A nanobody against the helical face of ChaB

A tryptophan, flanked by two serines at the start of a helix, lay in the middle of the site studied on the cation transport regulator ChaB. Acidic, basic and histidine side chains surrounded it.

Target sequence: MNVPYQIPGRAPDEDRSQNVSSYWRERFTEEPYYTEGDRYEDYESAYLVGHEARIRENARAYDQVEAELHRDWEAKRGTDGLSWSKARHAVKRAWENAADFVSGDSKPKP

Starting nanobody: QVQLQESGGGLVQAGGSLRLSCAASGSISSNADMGWYRQAPGKQREFVAISYRGSTVYAGSVKGRFTISRDNAKNTVYLQMNSLEPEDTAVYYCNVDTDYRDYWGQGTQVTVSA

In silico complex, binder last:
């Protein structure tokens, strides 16, 4: 067996997704849009969307991309996905937080 | 604090039209996003339309039939609903979002009869 620098079955994006999810699971109840009784699993995809969008975007501010994220959200969320009225705040928050949230990447983004 | 008042709901036959209005009182930035959501009995509240700065977004089920517009001087958002179907029956809620806070009106009932 080779030394497992390679963990079978895991891609860098999957590792980052788990780290992003772990981060927000511990913190989502502290957010201003949180309502007593909200469940983390309802927010998880919104946090992932916001974080990943920030990682891929170098130049535009959130306000310049929000409508695109909204359209994508509605296209993908299915019947059980969180309404955009709640999701958008989590998306925005994860976008804002993404510069310092790194696992598997070499350095915090500038 | 923002207070929202919807009007324009009612009963209409399929194929008909209604125009909803939502007037906001209190301090509202011209950059605030204003929109419409709806909730049918036994269902979760769902997105209908929103006016972002520079663009609009519609739910797929209403695109081409509904038109959102706003009058920033009056802090008012409108929803023109044409070609109404029984599936559009719901309570329609006005929403204003500014800086991680969203505000909701009390809702206005729209009922579309076959």
């Amino acid at each position: 067996m080779n030394v497992p620098y390679q963990i079978p079955g895991r891609a860098p994006d999957e590792d980052r997704s788990q780290n992003v999810s772990s981060y927000w699971r511990e913190r989502f109840t502290e957010e201003p849009y949180y309502t007593e009784g909200d469940r983390y699993e309802d927010y998880e995809s919104a946090y992932l969307v916001g974080h990943e969008a920030r990682i891929r975007e170098n130049a535009r501010a959130y306000d310049q991309v929000e409508a695109e994220l909204h359209r994508d959200w509605e296209a993908k969320r299915g019947t059980d996905g969180l309404s955009w009225s709640k999701a958008r705040h989590a998306v925005k928050r994860a976008w804002e937080n993404a510069a310092d949230f790194v696992s598997g990447d070499s350095k915090p983004k500038p | 604090q923002v207070q929202l008042q919807e009007s324009g709901g009612g009963l209409v036959q399929a194929g008909g039209s209604l125009r909803l209005s939502c007037a906001a009182s209190g301090s509202i930035s011209s950059n605030a996003d204003m929109g419409w959501y709806r909730q049918a009995p036994g269902k979760q509240r769902e997105f209908v339309a929103i006016s972002y700065r520079g663009s609009t977004v519609y739910a797929g089920s209403v695109k081409g039939r509904f038109t959102i517009s706003r009058d920033n001087a009056k802090n008012t958002v409108y929803l023109q609903m044409n070609s109404l179907e029984p599936e559009d029956t719901a309570v329609y809620y006005c929403n204003v979002d500014t800086d991680y806070r969203d505000y909701w009106g009390q809702g206005t009932q729209v009922t579309v009869s076959a």

Numbering ran sequentially along each chain, without an antibody scheme. All structures and effects on binding were computed from a model of the interface, and none was measured. Each mutant was made from, and compared with, the best design so far, called the template. Substitutions were always in the nanobody, and the residues they contacted belonged to ChaB.

The first mutant changed arginine 53 to aspartate, serine 55 to lysine and threonine 56 to isoleucine, all in CDR2. Arg53 had no steady contact, Ser55 grazed Ala67, and Thr56 made a backbone hydrogen bond to Arg71. The mutant ranked higher and became the template. In a shifted pose, Lys55 formed a salt bridge with Glu66, and the nanobody's Tyr52 settled against the central tryptophan, Trp84. The new charge pair plausibly outweighed Asp53 lying near Glu66 and position 56 losing its contact.

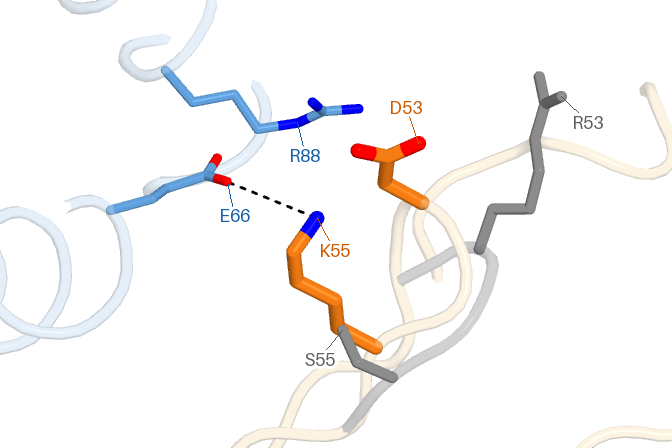
Serine 55 to lysine and arginine 53 to aspartate near Glu66 and Arg88, with old side chains gray, new ones orange and target residues blue. Each close-up shows one of several predicted models, with close polar atoms joined by dashes; the text follows the consensus of the predictions, so the two can differ.

Lysine 55 to histidine was then paired with asparagine 95 to tyrosine in CDR3. Lys55 bridged to Glu66, while Asn95 brushed Ser83 and Ser85. Predicted binding was far weaker, with no reliable pose. The mostly neutral histidine may have surrendered the salt bridge, or tyrosine may have crowded the serines.

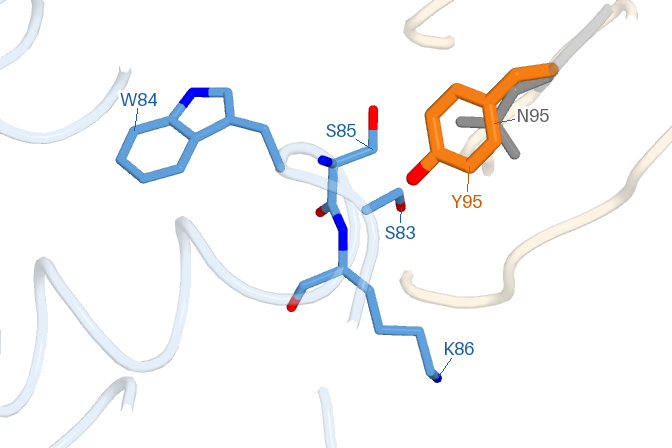
Asparagine 95 to tyrosine, overlaid on the template's pose beside Ser83 and Ser85.

Another mutant combined aspartate 33 to leucine in CDR1, isoleucine 50 to proline in CDR2, and lysine 55 to glutamate. Asp33 hydrogen-bonded to Ser85 and paired with Arg88, Ile50 lay lightly against His70, Trp84 and Ser85, and Lys55 held Glu66. It ranked far lower and could not be placed confidently. Neither salt bridge could survive these substitutions, and proline may have distorted the strand.

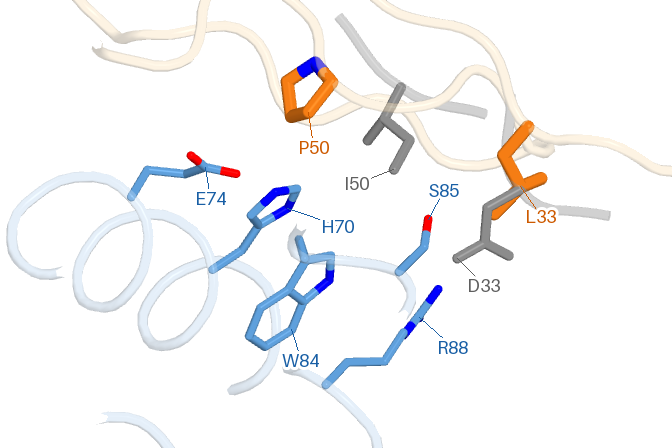
Aspartate 33 to leucine and isoleucine 50 to proline, with Trp84, Ser85 and Arg88.

In CDR3, tyrosine 100 to serine, arginine 101 to lysine and aspartate 102 to glutamine came together. Tyr100 rested on Pro32, Tyr33 and His89, Arg101 skimmed Thr35, and Asp102 lay against Lys86. The set was predicted to destabilize the complex greatly, leaving no dependable pose. Removing an aromatic ring from among three target rings was a likely cause.

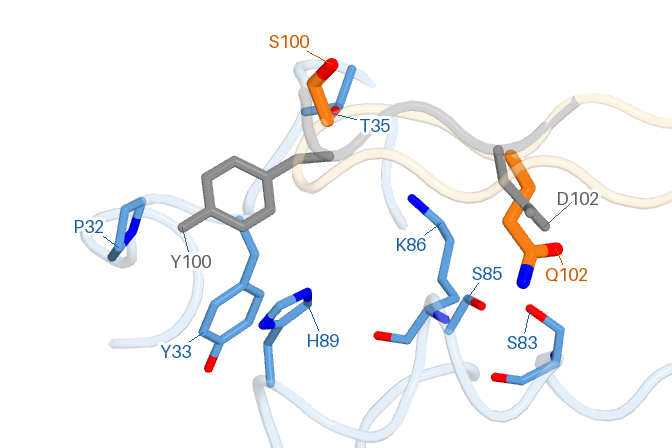
Tyrosine 100 to serine and aspartate 102 to glutamine, overlaid on the template's pose near Pro32, Tyr33, Lys86 and His89.

Valine 57 to asparagine in CDR2 accompanied aspartate 97 to asparagine in CDR3. Val57 had leaned on His70, and Asp97 on Ser85. This mutant was predicted to bind more tightly, and both substitutions were carried forward. Asn57 hydrogen-bonded to His70, Asn97 stayed against Ser85, and the nanobody's Ile50 now packed on Trp84. An amide probably suited the polar imidazole better than valine had.

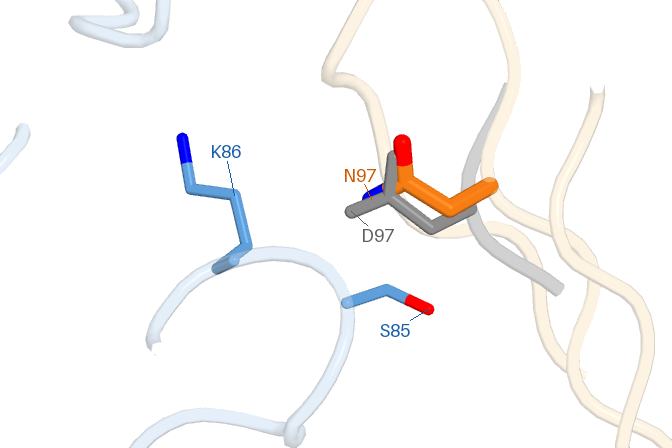
Aspartate 97 to asparagine beside Ser85 and Lys86.

Aspartate 33 to glutamate and asparagine 57 to threonine altered the residues that held Ser85 and Arg88, and His70, respectively. The mutant ranked far lower. Glu33 kept both partners and added a hydrogen bond to His89, but Thr57 hardly reached His70, and the nanobody's Ile50 and Tyr52 no longer packed on Trp84. The added polar bonding apparently could not repay these losses.

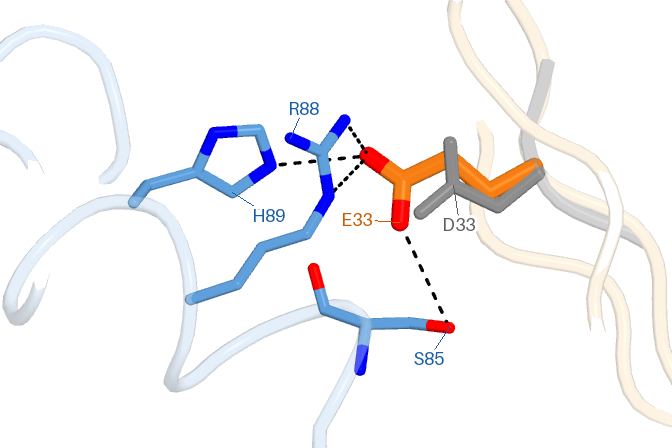
Aspartate 33 to glutamate with Ser85, Arg88 and His89.

Tyrosine 52 to lysine was combined with asparagine 97 to aspartate. Tyr52 hydrogen-bonded to Glu66 and Trp84 and packed on both and on Arg88, while Asn97 touched Ser85. Predicted binding was much weaker, and no pose was trustworthy. Since an earlier template had tolerated Asp97, suspicion fell on lysine, which lacked the ring and could repel Arg88.

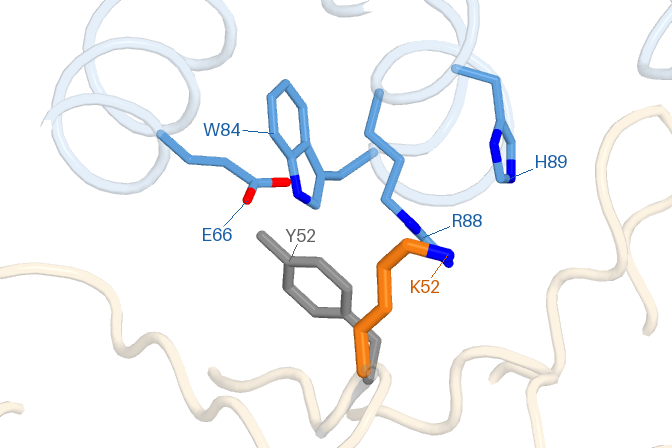
Tyrosine 52 to lysine, overlaid on the template's pose near Glu66, Trp84 and Arg88.

Aspartate 33 to asparagine came with lysine 55 to threonine. Asp33 paired with Arg88, and Lys55 by now bridged both Asp63 and Glu66. The mutant was predicted to bind far more weakly and found no convincing placement. Asparagine preserved the shape of aspartate, so the missing charge at one or both positions seemed responsible.

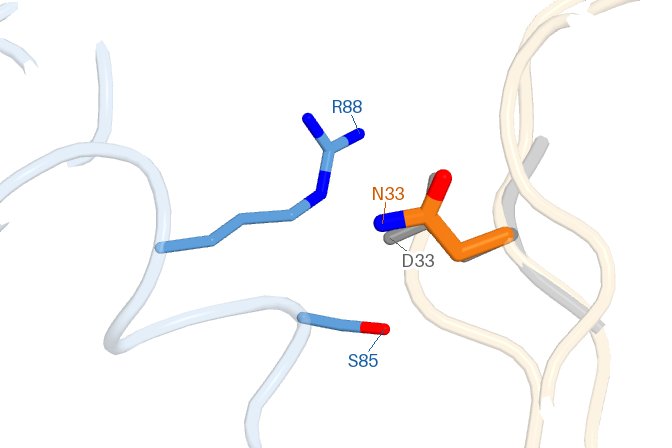
Aspartate 33 to asparagine, overlaid on the template's pose beside Ser85 and Arg88.

Alanine 32 to serine in CDR1 and threonine 98 to valine in CDR3 changed residues with no lasting hold on ChaB. The pair was predicted to stabilize the complex and entered the template. Neither new residue made a steady contact, so the interface offered no explanation.

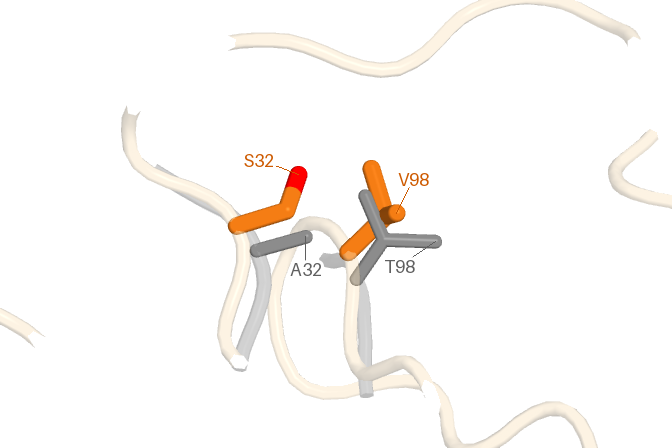
Alanine 32 to serine and threonine 98 to valine, with no target residue near enough to draw.

Tyrosine 52 to phenylalanine and tyrosine 100 to histidine replaced the rings lying against Glu66, Trp84 and Arg88, and against Pro32, Tyr33 and His89. The mutant ranked far lower, without a credible pose. Aromatic character alone was seemingly insufficient: phenylalanine lacked the hydrogen-bonding hydroxyl, and histidine offered a smaller surface.

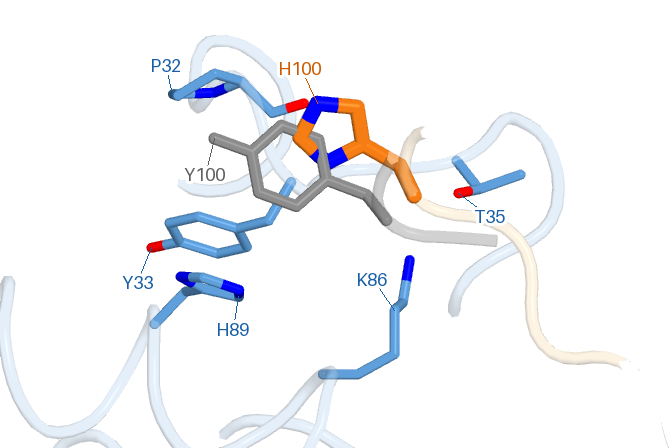
Tyrosine 100 to histidine, overlaid on the template's pose near Pro32, Tyr33 and His89.

Isoleucine 50 to threonine and asparagine 97 to glycine shortened the side chains resting on Trp84 and Ser85. Predicted binding was far weaker. Thr50 lay against His70 instead, Gly97 scarcely met Ser85, and the framework's Tyr37 traded its contacts with Ser83 and the Trp84 backbone for a hydrogen bond to Glu74. The smaller residues probably left the center of the site loosely covered.

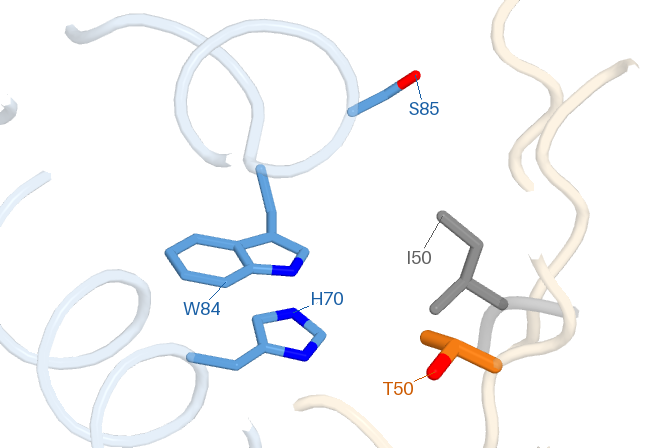
Isoleucine 50 to threonine with His70, Trp84 and Ser85.

Isoleucine 50 to alanine, tyrosine 52 to methionine and tyrosine 100 to threonine affected two partners of Trp84 and the ring beside Pro32, Tyr33 and His89. They were predicted to destabilize the complex severely, and the pose became uncertain. Too much packing surface had probably gone from both patches.

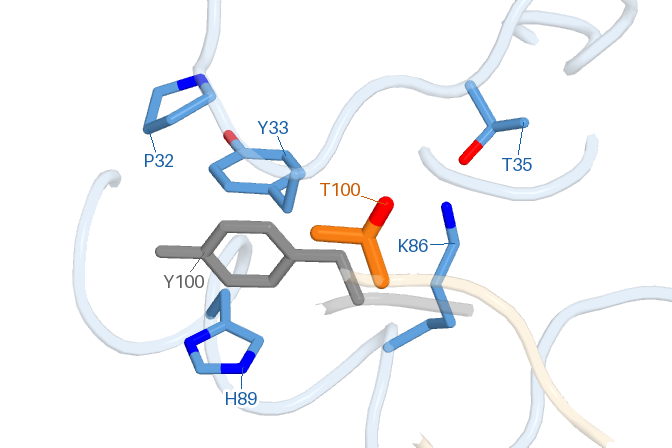
Tyrosine 100 to threonine, overlaid on the template's pose near Pro32, Tyr33 and His89.

Aspartate 33 to glycine was tried with aspartate 102 to proline. Asp33 engaged Ser85 and Arg88, and Asp102 now hydrogen-bonded to Ser83. The mutant ranked much lower and could not be positioned reliably. Neither replacement offered a polar side chain, and both may have altered loop shape.

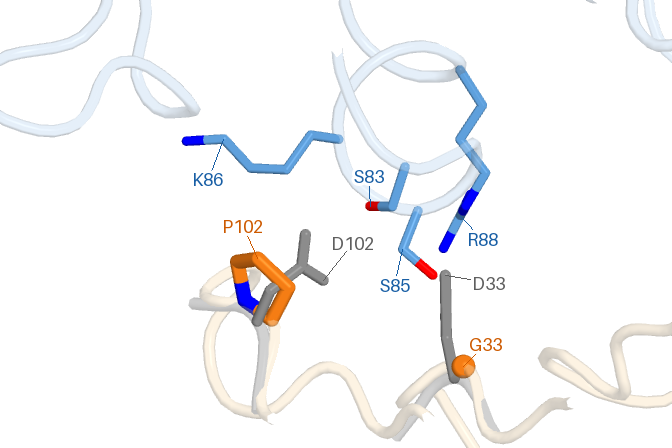
Aspartate 33 to glycine and aspartate 102 to proline, overlaid on the template's pose near Ser83, Ser85 and Arg88.

Asparagine 57 to valine went with aspartate 99 to asparagine in CDR3. Asn57 bonded to His70, whereas Asp99 had no steady partner. This mutant was predicted to bind more weakly. Val57 only grazed His70, Asn99 made no steady contact, and the nanobody's Lys55 lost its bridge to Asp63. The result suggested that the bond to His70 helped seat CDR2.

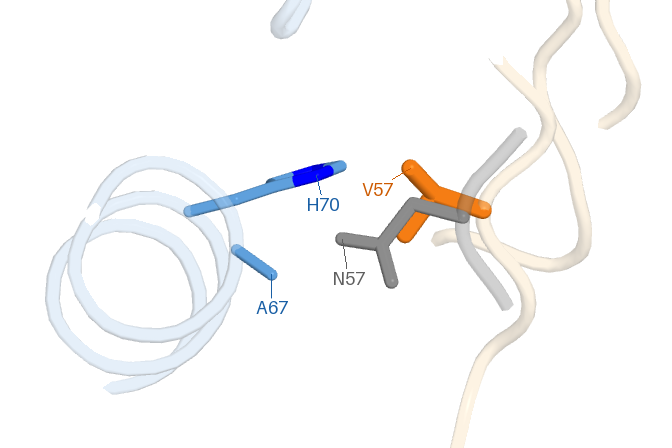
Asparagine 57 to valine beside Ala67 and His70.

Isoleucine 50 to lysine, asparagine 57 to serine and aspartate 102 to tryptophan changed partners of Trp84, His70 and Ser83, respectively. Predicted binding was far weaker, with no well-defined pose. A buried charge, a shorter reach to His70 or excess bulk beside Ser83 could each have contributed.

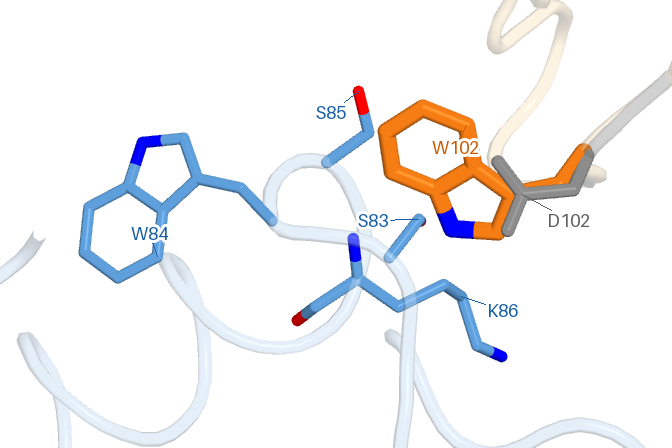
Aspartate 102 to tryptophan, overlaid on the template's pose near Ser83 and Lys86.

Asparagine 97 to aspartate was paired with tyrosine 100 to isoleucine. Asn97 touched Ser85, and Tyr100 lay on Pro32, Tyr33 and His89. The mutant ranked far lower and lacked a reliable pose. With Asp97 tolerated earlier, the likelier cause was that a branched aliphatic group could not replace the flat ring.

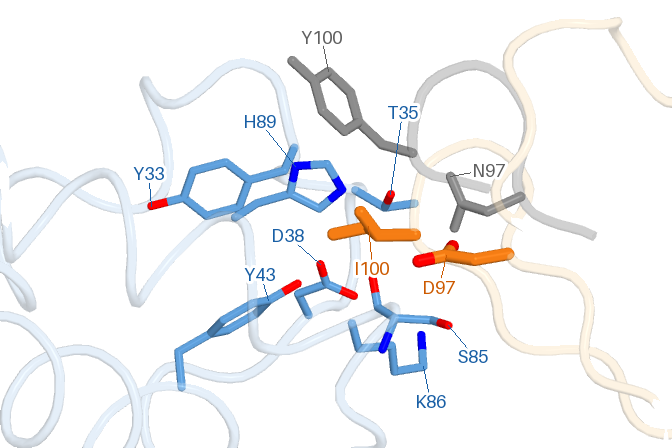
Tyrosine 100 to isoleucine and asparagine 97 to aspartate, overlaid on the template's pose near Tyr33, Ser85 and His89.

The best design was therefore the template carrying Ser32, Asp53, Lys55, Ile56, Asn57, Asn97 and Val98. It ranked far higher than the starting nanobody, and its interface was predicted with confidence.

Final nanobody: QVQLQESGGGLVQAGGSLRLSCAASGSISSNSDMGWYRQAPGKQREFVAISYDGKINYAGSVKGRFTISRDNAKNTVYLQMNSLEPEDTAVYYCNVNVDYRDYWGQGTQVTVSA

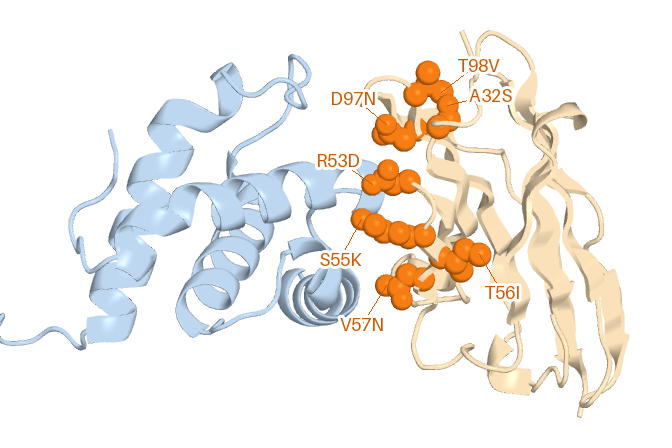
The final complex, with ChaB pale blue, the nanobody pale orange and side chains that differ from the start as orange spheres.

Because substitutions always came in groups, no position was proven alone. Taken together, the predictions favored covering ChaB's Trp84 with a hydrophobic isoleucine at nanobody position 50 and a tyrosine at 52 that also bonded to Glu66. They favored a second tyrosine at 100 against Pro32, Tyr33 and His89, and complementary charges: aspartate at 33 for Arg88, and lysine at 55 for Asp63 and Glu66. Asparagine at 57 suited His70, while small polar residues at 97 and 102 met Ser85 and Ser83. The untested framework residues Tyr37, Gln44, Phe47 and Trp104 completed the interface. The predictions disfavored mutants that removed either salt-bridging charge, replaced Tyr52 or Tyr100, or loosened the packing on Trp84, even when they gained hydrogen bonds elsewhere.